# Nanobody variants against a DDE transposase family protein

The target is a DDE transposase family protein from Cyanobacteriota.

Target sequence: MSRVSINRGWWAIMSGSERWYVVKRPNAQCQILTEDELEKIQTTSPSETVEHWGPFTSEGEAIARRVGLIRSGKCQPS

Starting nanobody, numbered sequentially along the chain: QVQLQESGGGLVQPGGSLRLSCAASGFKILYYTMSWVRQAPGEGREWVSIIQALTDDTYYADSVKGRFTIARDNVKNTLYLLMDSLKSDDTAVYYCARYLKVSGEFDSWGQGTQVTVSS

Predicted structure:
């Protein structure tokens, strides 16, 4: 079923580098998630408020941010 | 219940401006890639503009670049399309749509709002 005409601009946008986030969960612990994983959480539990930081271009950058958020008291340690 | 409701279409002369609105309910637009898509009479649907989830990164089809602006208001949970320098080729039904990157498809659409550019 063809729904929408897609050109190279659209494909480049949708094929971009993976984006990472630090996501505060209801227990105040922070998880490192990809953009797709975060979308899935919101789609599954649409009433959940999701405090987040990012985007980051690598998991390592998200890990470093999470450490700082724990130290500042914004995230609870695991 | 996911719902999208467009408004702001109408009849306008070439060179004119319009602002389309899309009120979203049942989800927060911040967390999804949102798009304006249009369909001219007798043609397929054509993407017009995109605003990415979680960021303010915006993209436009070449045919509208420099004339149209997509924006969102996360407090009002509303998506906008500001259209300037309208041409007869912009005549179409304009749809607001939510794109799910996980499934690679548009999963929710509004009913559309007619934009007619005619002298």
């Amino acid at each position: 079923m063809s729904r929408v005409s897609i050109n190279r601009g659209w494909w480049a946008i949708m094929s971009g580098s993976e984006r990472w986030y630090v996501v505060k969960r209801p227990n105040a612990q922070c998880q490192i998630l990809t953009e797709d994983e975060l979308e899935k959480i919101q789609t599954t539990s649409p009433s959940e408020t999701v405090e987040h930081w990012g985007p980051f271009t690598s998991e390592g950058e998200a890990i470093a941010r999470r450490v700082g958020l724990i130290r500042s008291g914004k995230c609870q340690p695991s | 219940q996911v719902q999208l409701q467009e408004s702001g279409g109408g009849l306008v002369q070439p060179g004119g401006s319009l602002r389309l609105s899309c009120a979203a309910s049942g989800f927060k637009i911040l967390y999804y890639t949102m798009s304006w898509v249009r369909q001219a009479p007798g043609e397929g649907r054509e993407w017009v503009s995109i605003i990415q989830a979680l960021t303010d990164d915006t993209y436009y089809a070449d045919s509208v670049k420099g004339r149209f602006t997509i924006a969102r208001d996360n407090v009002k949970n509303t998506l906008y399309l500001l259209m300037d320098s309208l041409k007869s080729d912009d005549t179409a039904v304009y749809y607001c749509a939510r794109y799910l990157k996980v499934s690679g498809e548009f999963d929710s659409w509004g009913q559309g709002t007619q934009v007619t550019v005619s002298s």

Every structure and binding outcome here is computed, not measured.

## K28S and Y31H

In the binder's CDR1, Lys28 grazes target Thr49, while Tyr31 rests on target Gln42 and Val50 and hydrogen-bonds to the latter's backbone. True or false: this variant would outperform the starting design, the first baseline?

False; predicted binding is far worse. No reliable pose emerges, so contacts cannot show which substitution is responsible.

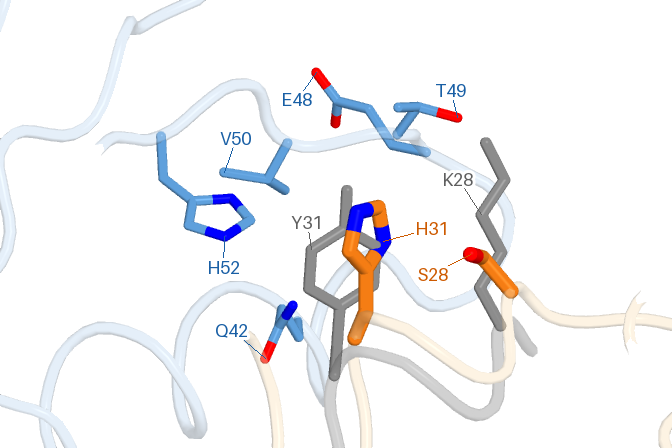
Y31H and K28S near target Gln42, Thr49 and Val50, with old side chains gray, new ones orange and target residues blue. Dashes in these pictures mark polar contacts in a single prediction; the description keeps to bonds found in a majority of the models.

## G26L and V102T

Binder Gly26 brushes target Pro46. In CDR3, Val102 lies against target Asp36 and Glu39, its backbone hydrogen-bonded to Glu39. Is it correct to say that this variant outperforms the baseline?

Correct; it is predicted to bind better and becomes the baseline. Leu26 still only brushes Pro46. Thr102 keeps valine's contacts, reaches target Lys40 and adds a hydrogen bond to Glu39. A hydroxyl probably suits this charged helix, though neither substitution is tested alone.

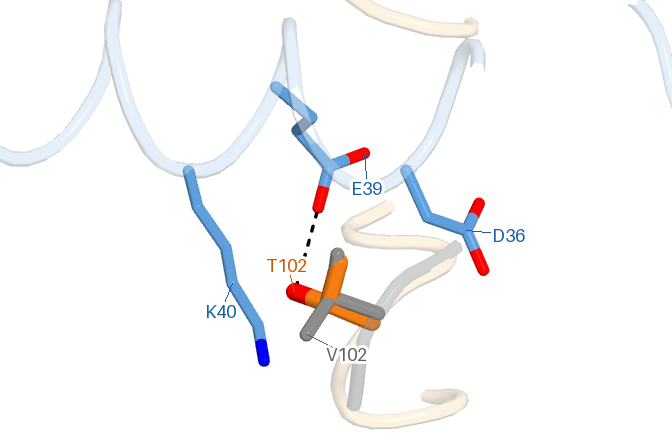
V102T beside target Asp36, Glu39 and Lys40.

## Y31S, T102V and F106I

Binder Tyr31 meets target Gln42 and Val50, Thr102 bonds to target Glu39, and Phe106 covers target Val4 and Trp10. Does predicted binding go up, down or stay flat?

Down, sharply, with no dependable pose. Shrinking two aromatic side chains and removing threonine's hydroxyl may cost both packing and hydrogen bonding.

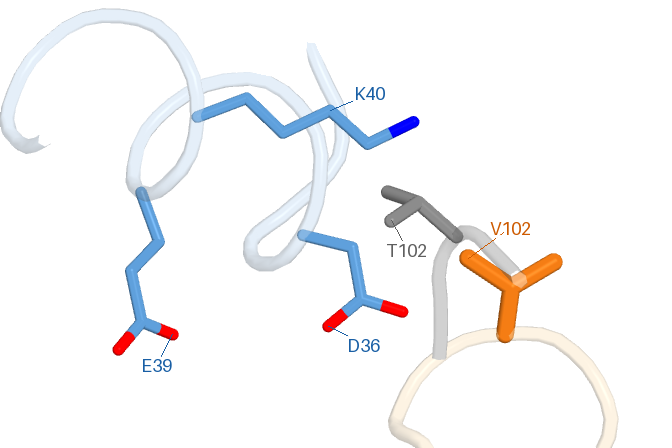
T102V beside target Asp36, Glu39 and Lys40.

## Q52H and L100Y

Gln52 in CDR2 hydrogen-bonds to target Arg19, and Leu100 in CDR3 leans on target Glu39. True or false: this variant would beat the baseline?

False; modelled binding is much worse. Both new residues keep those contacts, but the framework shifts: Trp47 gains target Ile6, while Val37 leaves target Val4 and Arg45 loses its backbone pairing with target Ser5. That rearrangement may explain the drop.

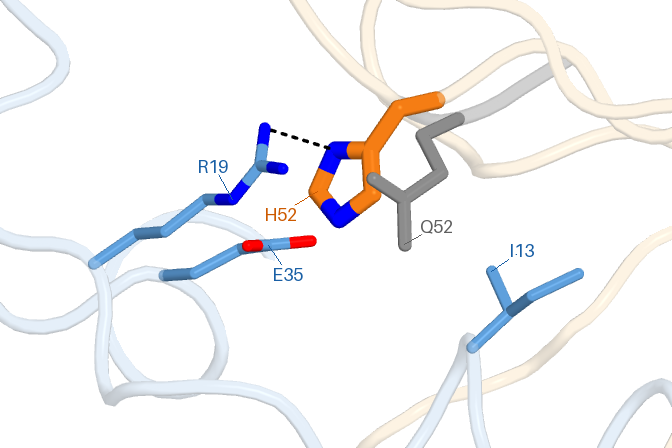
Q52H near target Ile13, Arg19 and Glu35.

## L54A and Y59L

In CDR2, Leu54 nestles among target Tyr21, Leu38 and His52, and Tyr59 touches target Ile13. Is it correct to expect an improvement?

Incorrect; the prediction is far worse, and the binder's placement is uncertain. Alanine probably underfills leucine's site, although Y59L may contribute.

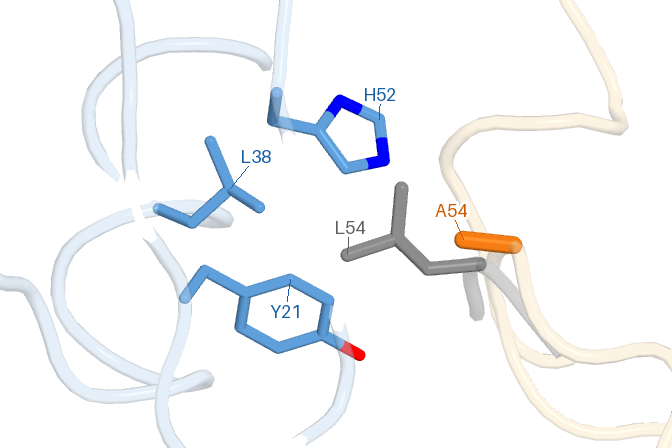
L54A among target Tyr21, Leu38 and His52.

## Y31H and T33I

Binder Tyr31 contacts target Gln42 and Val50, while Thr33 scarcely reaches target Glu35. Up, down or flat: where does predicted binding go?

Flat, so the baseline stays. His31 keeps Gln42 but loses Val50, and Ile33 meets target Met14. Binder Lys101 switches its salt bridge from target Glu35 to Asp36, and Gln52 loses its bond to target Arg19. New hydrophobic packing may offset the losses.

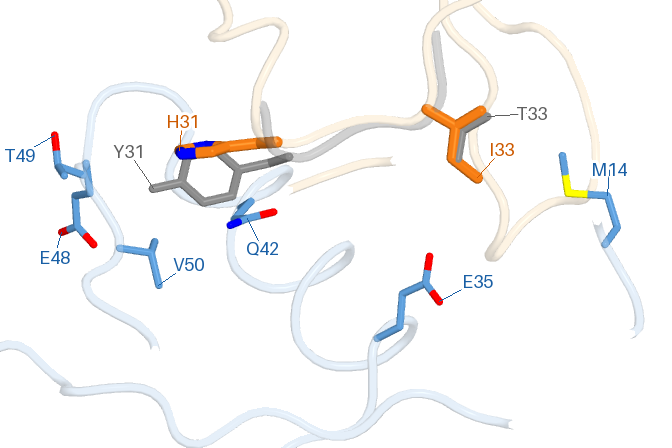
Y31H and T33I near target Met14, Glu35, Gln42 and Val50.

## Y31L and Y99F

Binder Tyr31 bonds to the backbone of target Val50, and Tyr99 in CDR3 presses against target Trp10 and Met14. True or false: this variant would outperform the baseline?

False; it is predicted to do far worse and has no trustworthy pose. Losing the ring at 31 or either hydroxyl could be responsible.

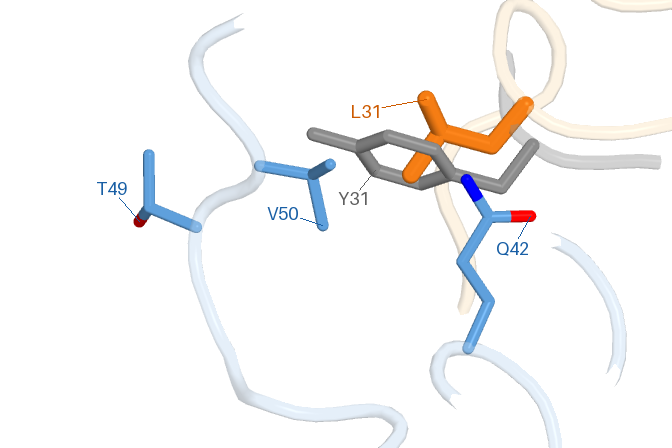
Y31L near target Gln42, Thr49 and Val50.

## Y32E and K101I

Binder Tyr32 touches target Glu39 and hydrogen-bonds to target Thr43, while Lys101 forms a salt bridge with target Glu35. Is it correct to say that this variant comes out ahead?

Incorrect; computed binding falls steeply, leaving no settled pose. Adding a negative charge and removing a positive one probably suits this acidic helix poorly.

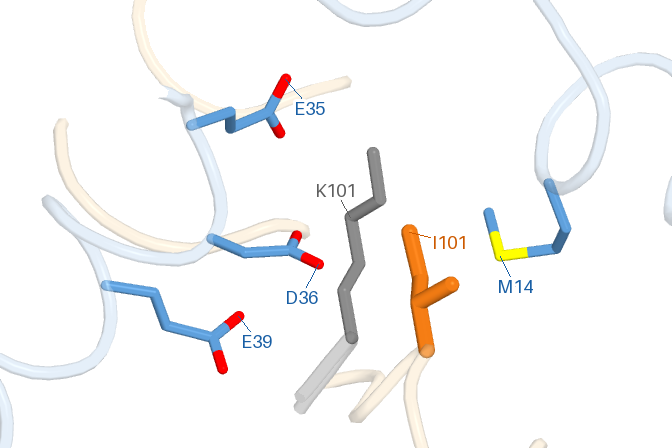
K101I, overlaid on the baseline's pose, near target Glu35, Asp36 and Glu39.

## K28N, L54Y and F106T

In this baseline, binder Lys28 hydrogen-bonds to target Thr49, Leu54 sits among target Tyr21, Leu38 and His52, and Phe106 covers target Val4 and Trp10. Is predicted binding up, down or flat?

Down, by a wide margin, and the pose is unresolved. Tyrosine may crowd position 54, and threonine may be too small and polar at 106.

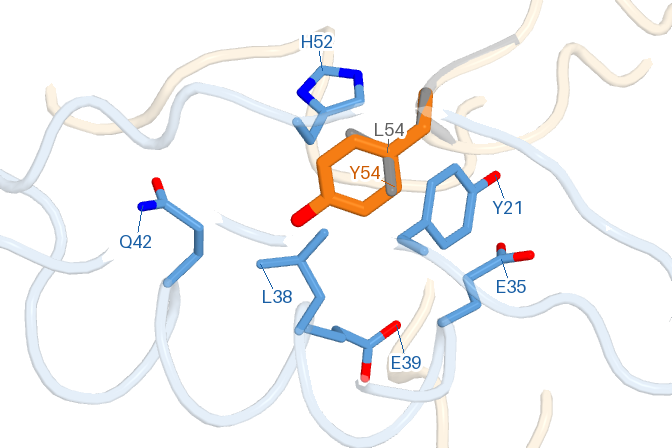
L54Y, overlaid on the baseline's pose, near target Tyr21, Leu38 and His52.

## Y31F and T33V

Binder Tyr31 touches target Gln42 and bonds to the backbone of target Val50, while Thr33 skims target Glu35. True or false: this variant would beat the baseline?

True; predicted binding is far better, and both substitutions carry forward. Phe31 gives up the hydrogen bond but contacts target Leu38 and His52 as well as Gln42 and Val50. Val33 meets target Met14, and Lys101 adds a salt bridge to target Asp36. The pair plausibly improves nonpolar packing, though their shares cannot be separated.

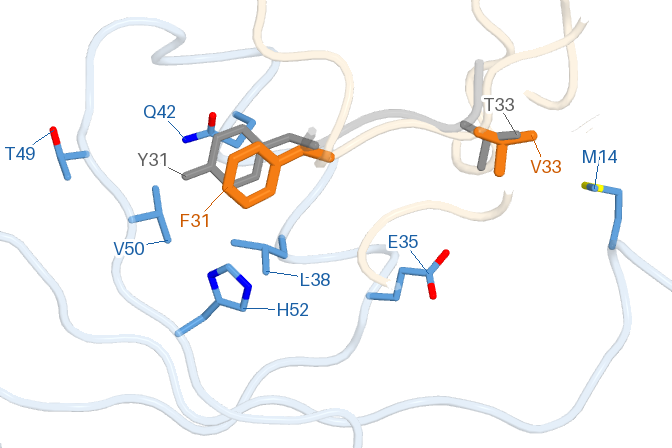
Y31F and T33V near target Met14, Leu38, Gln42, Val50 and His52.

## K28Y, A53N and Y59L

Binder Lys28 now only grazes target Gln42, Glu48 and Thr49. Ala53 touches target Glu35, and Tyr59 touches target Ile13. Is it correct to expect a gain?

Incorrect; the prediction is much worse. Tyr28 remains peripheral, Asn53 hydrogen-bonds to Glu35, and Leu59 contacts target Gly9, Trp10 and Ile13. Losses elsewhere may outweigh these additions: binder Arg45 gives up target Val4 and its backbone pairing with Ser5, and Lys101 loses its bridge to target Asp36.

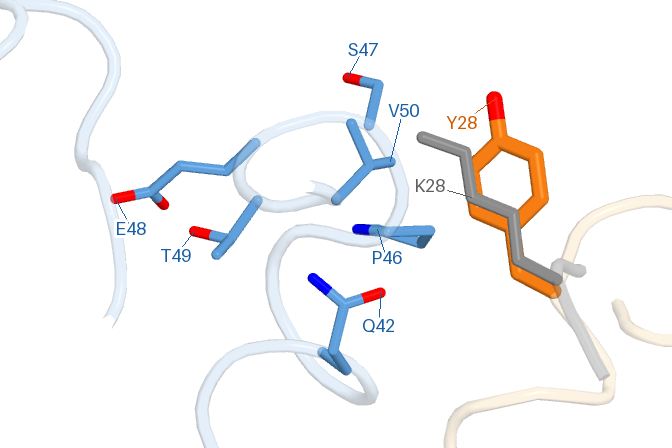
K28Y near target Gln42, Pro46 and Ser47.

## Y32S and Y59A

Binder Tyr32 engages target Glu39 and Thr43, and Tyr59 rests on target Ile13. Does modelled binding go up, down or stay flat?

Down, a long way. Ser32 makes no lasting contact, while Ala59 touches target Gly9 and Ile13. The small replacements probably cover too little of the surface that the rings occupied.

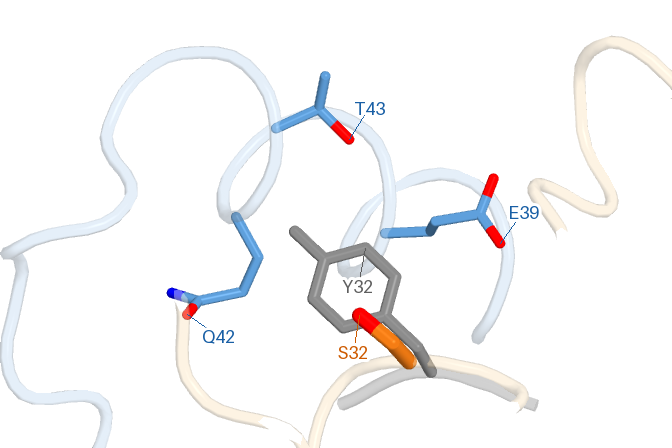
Y32S near target Glu39, Gln42 and Thr43.

## F31L, L54F and Y59F

Binder Phe31 and Leu54 share target Leu38 and His52, and Tyr59 meets target Ile13. True or false: this variant would outperform the baseline?

False; it is predicted to bind far worse. Phe54 and Phe59 keep their predecessors' partners, but Leu31 retains only target Gln42. Lost packing at 31 is a plausible cause, though the other substitutions may matter too.

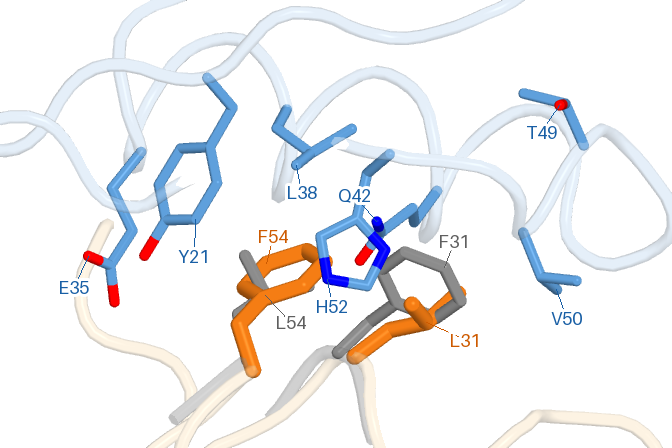
L54F and F31L near target Tyr21, Leu38, Gln42 and His52.

## Y32F, Q52L and T55V

Binder Tyr32 hydrogen-bonds to target Thr43, and Gln52 to target Arg19 and the backbone of Ile13. Thr55 touches target Pro55. Is it correct to say that this variant beats the baseline?

Correct; predicted binding improves, making this the new baseline. Phe32 lies against target Glu39 and Gln42, Leu52 only skims its old partners, and Val55 contacts both Arg19 and Pro55. The lost hydrogen bonds may barely have repaid the cost of taking polar groups out of water, but the gain belongs to the set.

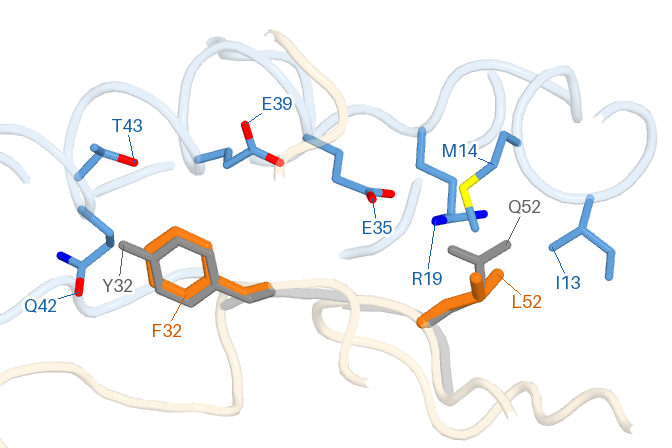
Y32F and Q52L near target Ile13, Arg19, Glu39 and Gln42.

## I50L and Y99R

Binder Ile50 and Tyr99 both press against target Trp10 and Met14. Up, down or flat: how does predicted binding respond?

Down, heavily, with no credible pose. Arginine probably places a charge against a hydrophobic patch, and leucine's different branching may also disturb the fit.

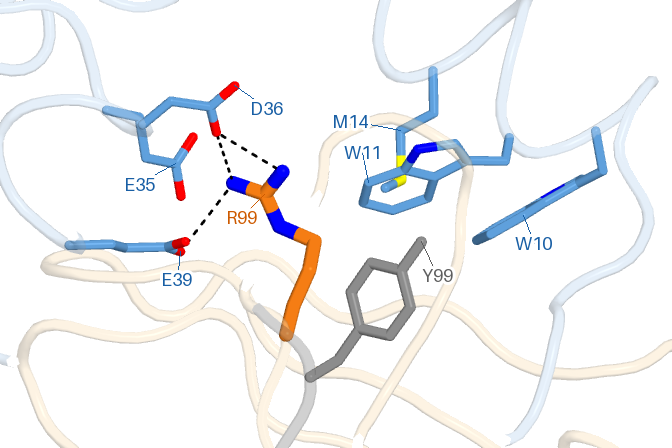
Y99R near target Trp10, Trp11 and Met14.

## A53N and V55E

Binder Ala53 touches target Glu35, and Val55 lies against target Arg19 and Pro55. True or false: this variant would improve on the baseline?

False; computed binding is far worse. Asn53 hydrogen-bonds to Glu35, and Glu55 gains a salt bridge with Arg19 and a hydrogen bond to target Tyr21. However, binder Lys101 loses target Met14 and its bridge to Asp36. Both A53N variants lose that bridge, hinting that asparagine disturbs its neighborhood.

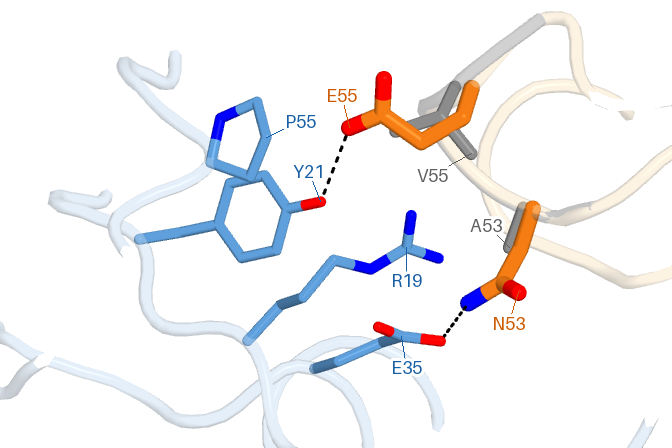
V55E and A53N near target Arg19, Tyr21, Glu35 and Pro55.

## Which design ranks best?

The best carries G26L, Y31F, Y32F, T33V, Q52L, T55V and V102T. It is predicted to bind far better than the start, with a confidently modelled interface.

Its sequence: QVQLQESGGGLVQPGGSLRLSCAASLFKILFFVMSWVRQAPGEGREWVSIILALVDDTYYADSVKGRFTIARDNVKNTLYLLMDSLKSDDTAVYYCARYLKTSGEFDSWGQGTQVTVSS

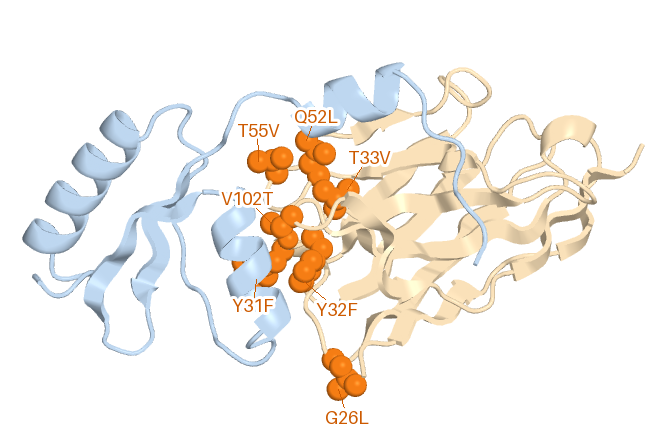
The final complex, with the target pale blue, the binder pale orange and side chains that differ from the start as orange spheres.

## What does this target want from a binder?

The predictions favor broad nonpolar packing. Binder Phe31 and Leu54 cover the area around target Leu38 and His52, while Val33, Ile50, Tyr99 and Phe106 cover the patch formed by target Val4, Trp10 and Met14. Aromatic rings at binder positions 32 and 59, valine at 55 and a small alanine at 53 accompany the best outcome.

The favored polar contacts are specific: binder Lys101 and Thr102 face the target's acidic Glu35, Asp36 and Glu39, and framework Arg45 pairs with the backbone of target Ser5.

The predictions disfavor shrinking the interface aromatics, resizing binder Leu54, placing charge at 99 and making the surface opposite the acidic helix more negative. Extra hydrogen bonds alone do not ensure a predicted gain. Because every variant combines substitutions, each of these preferences remains an inference.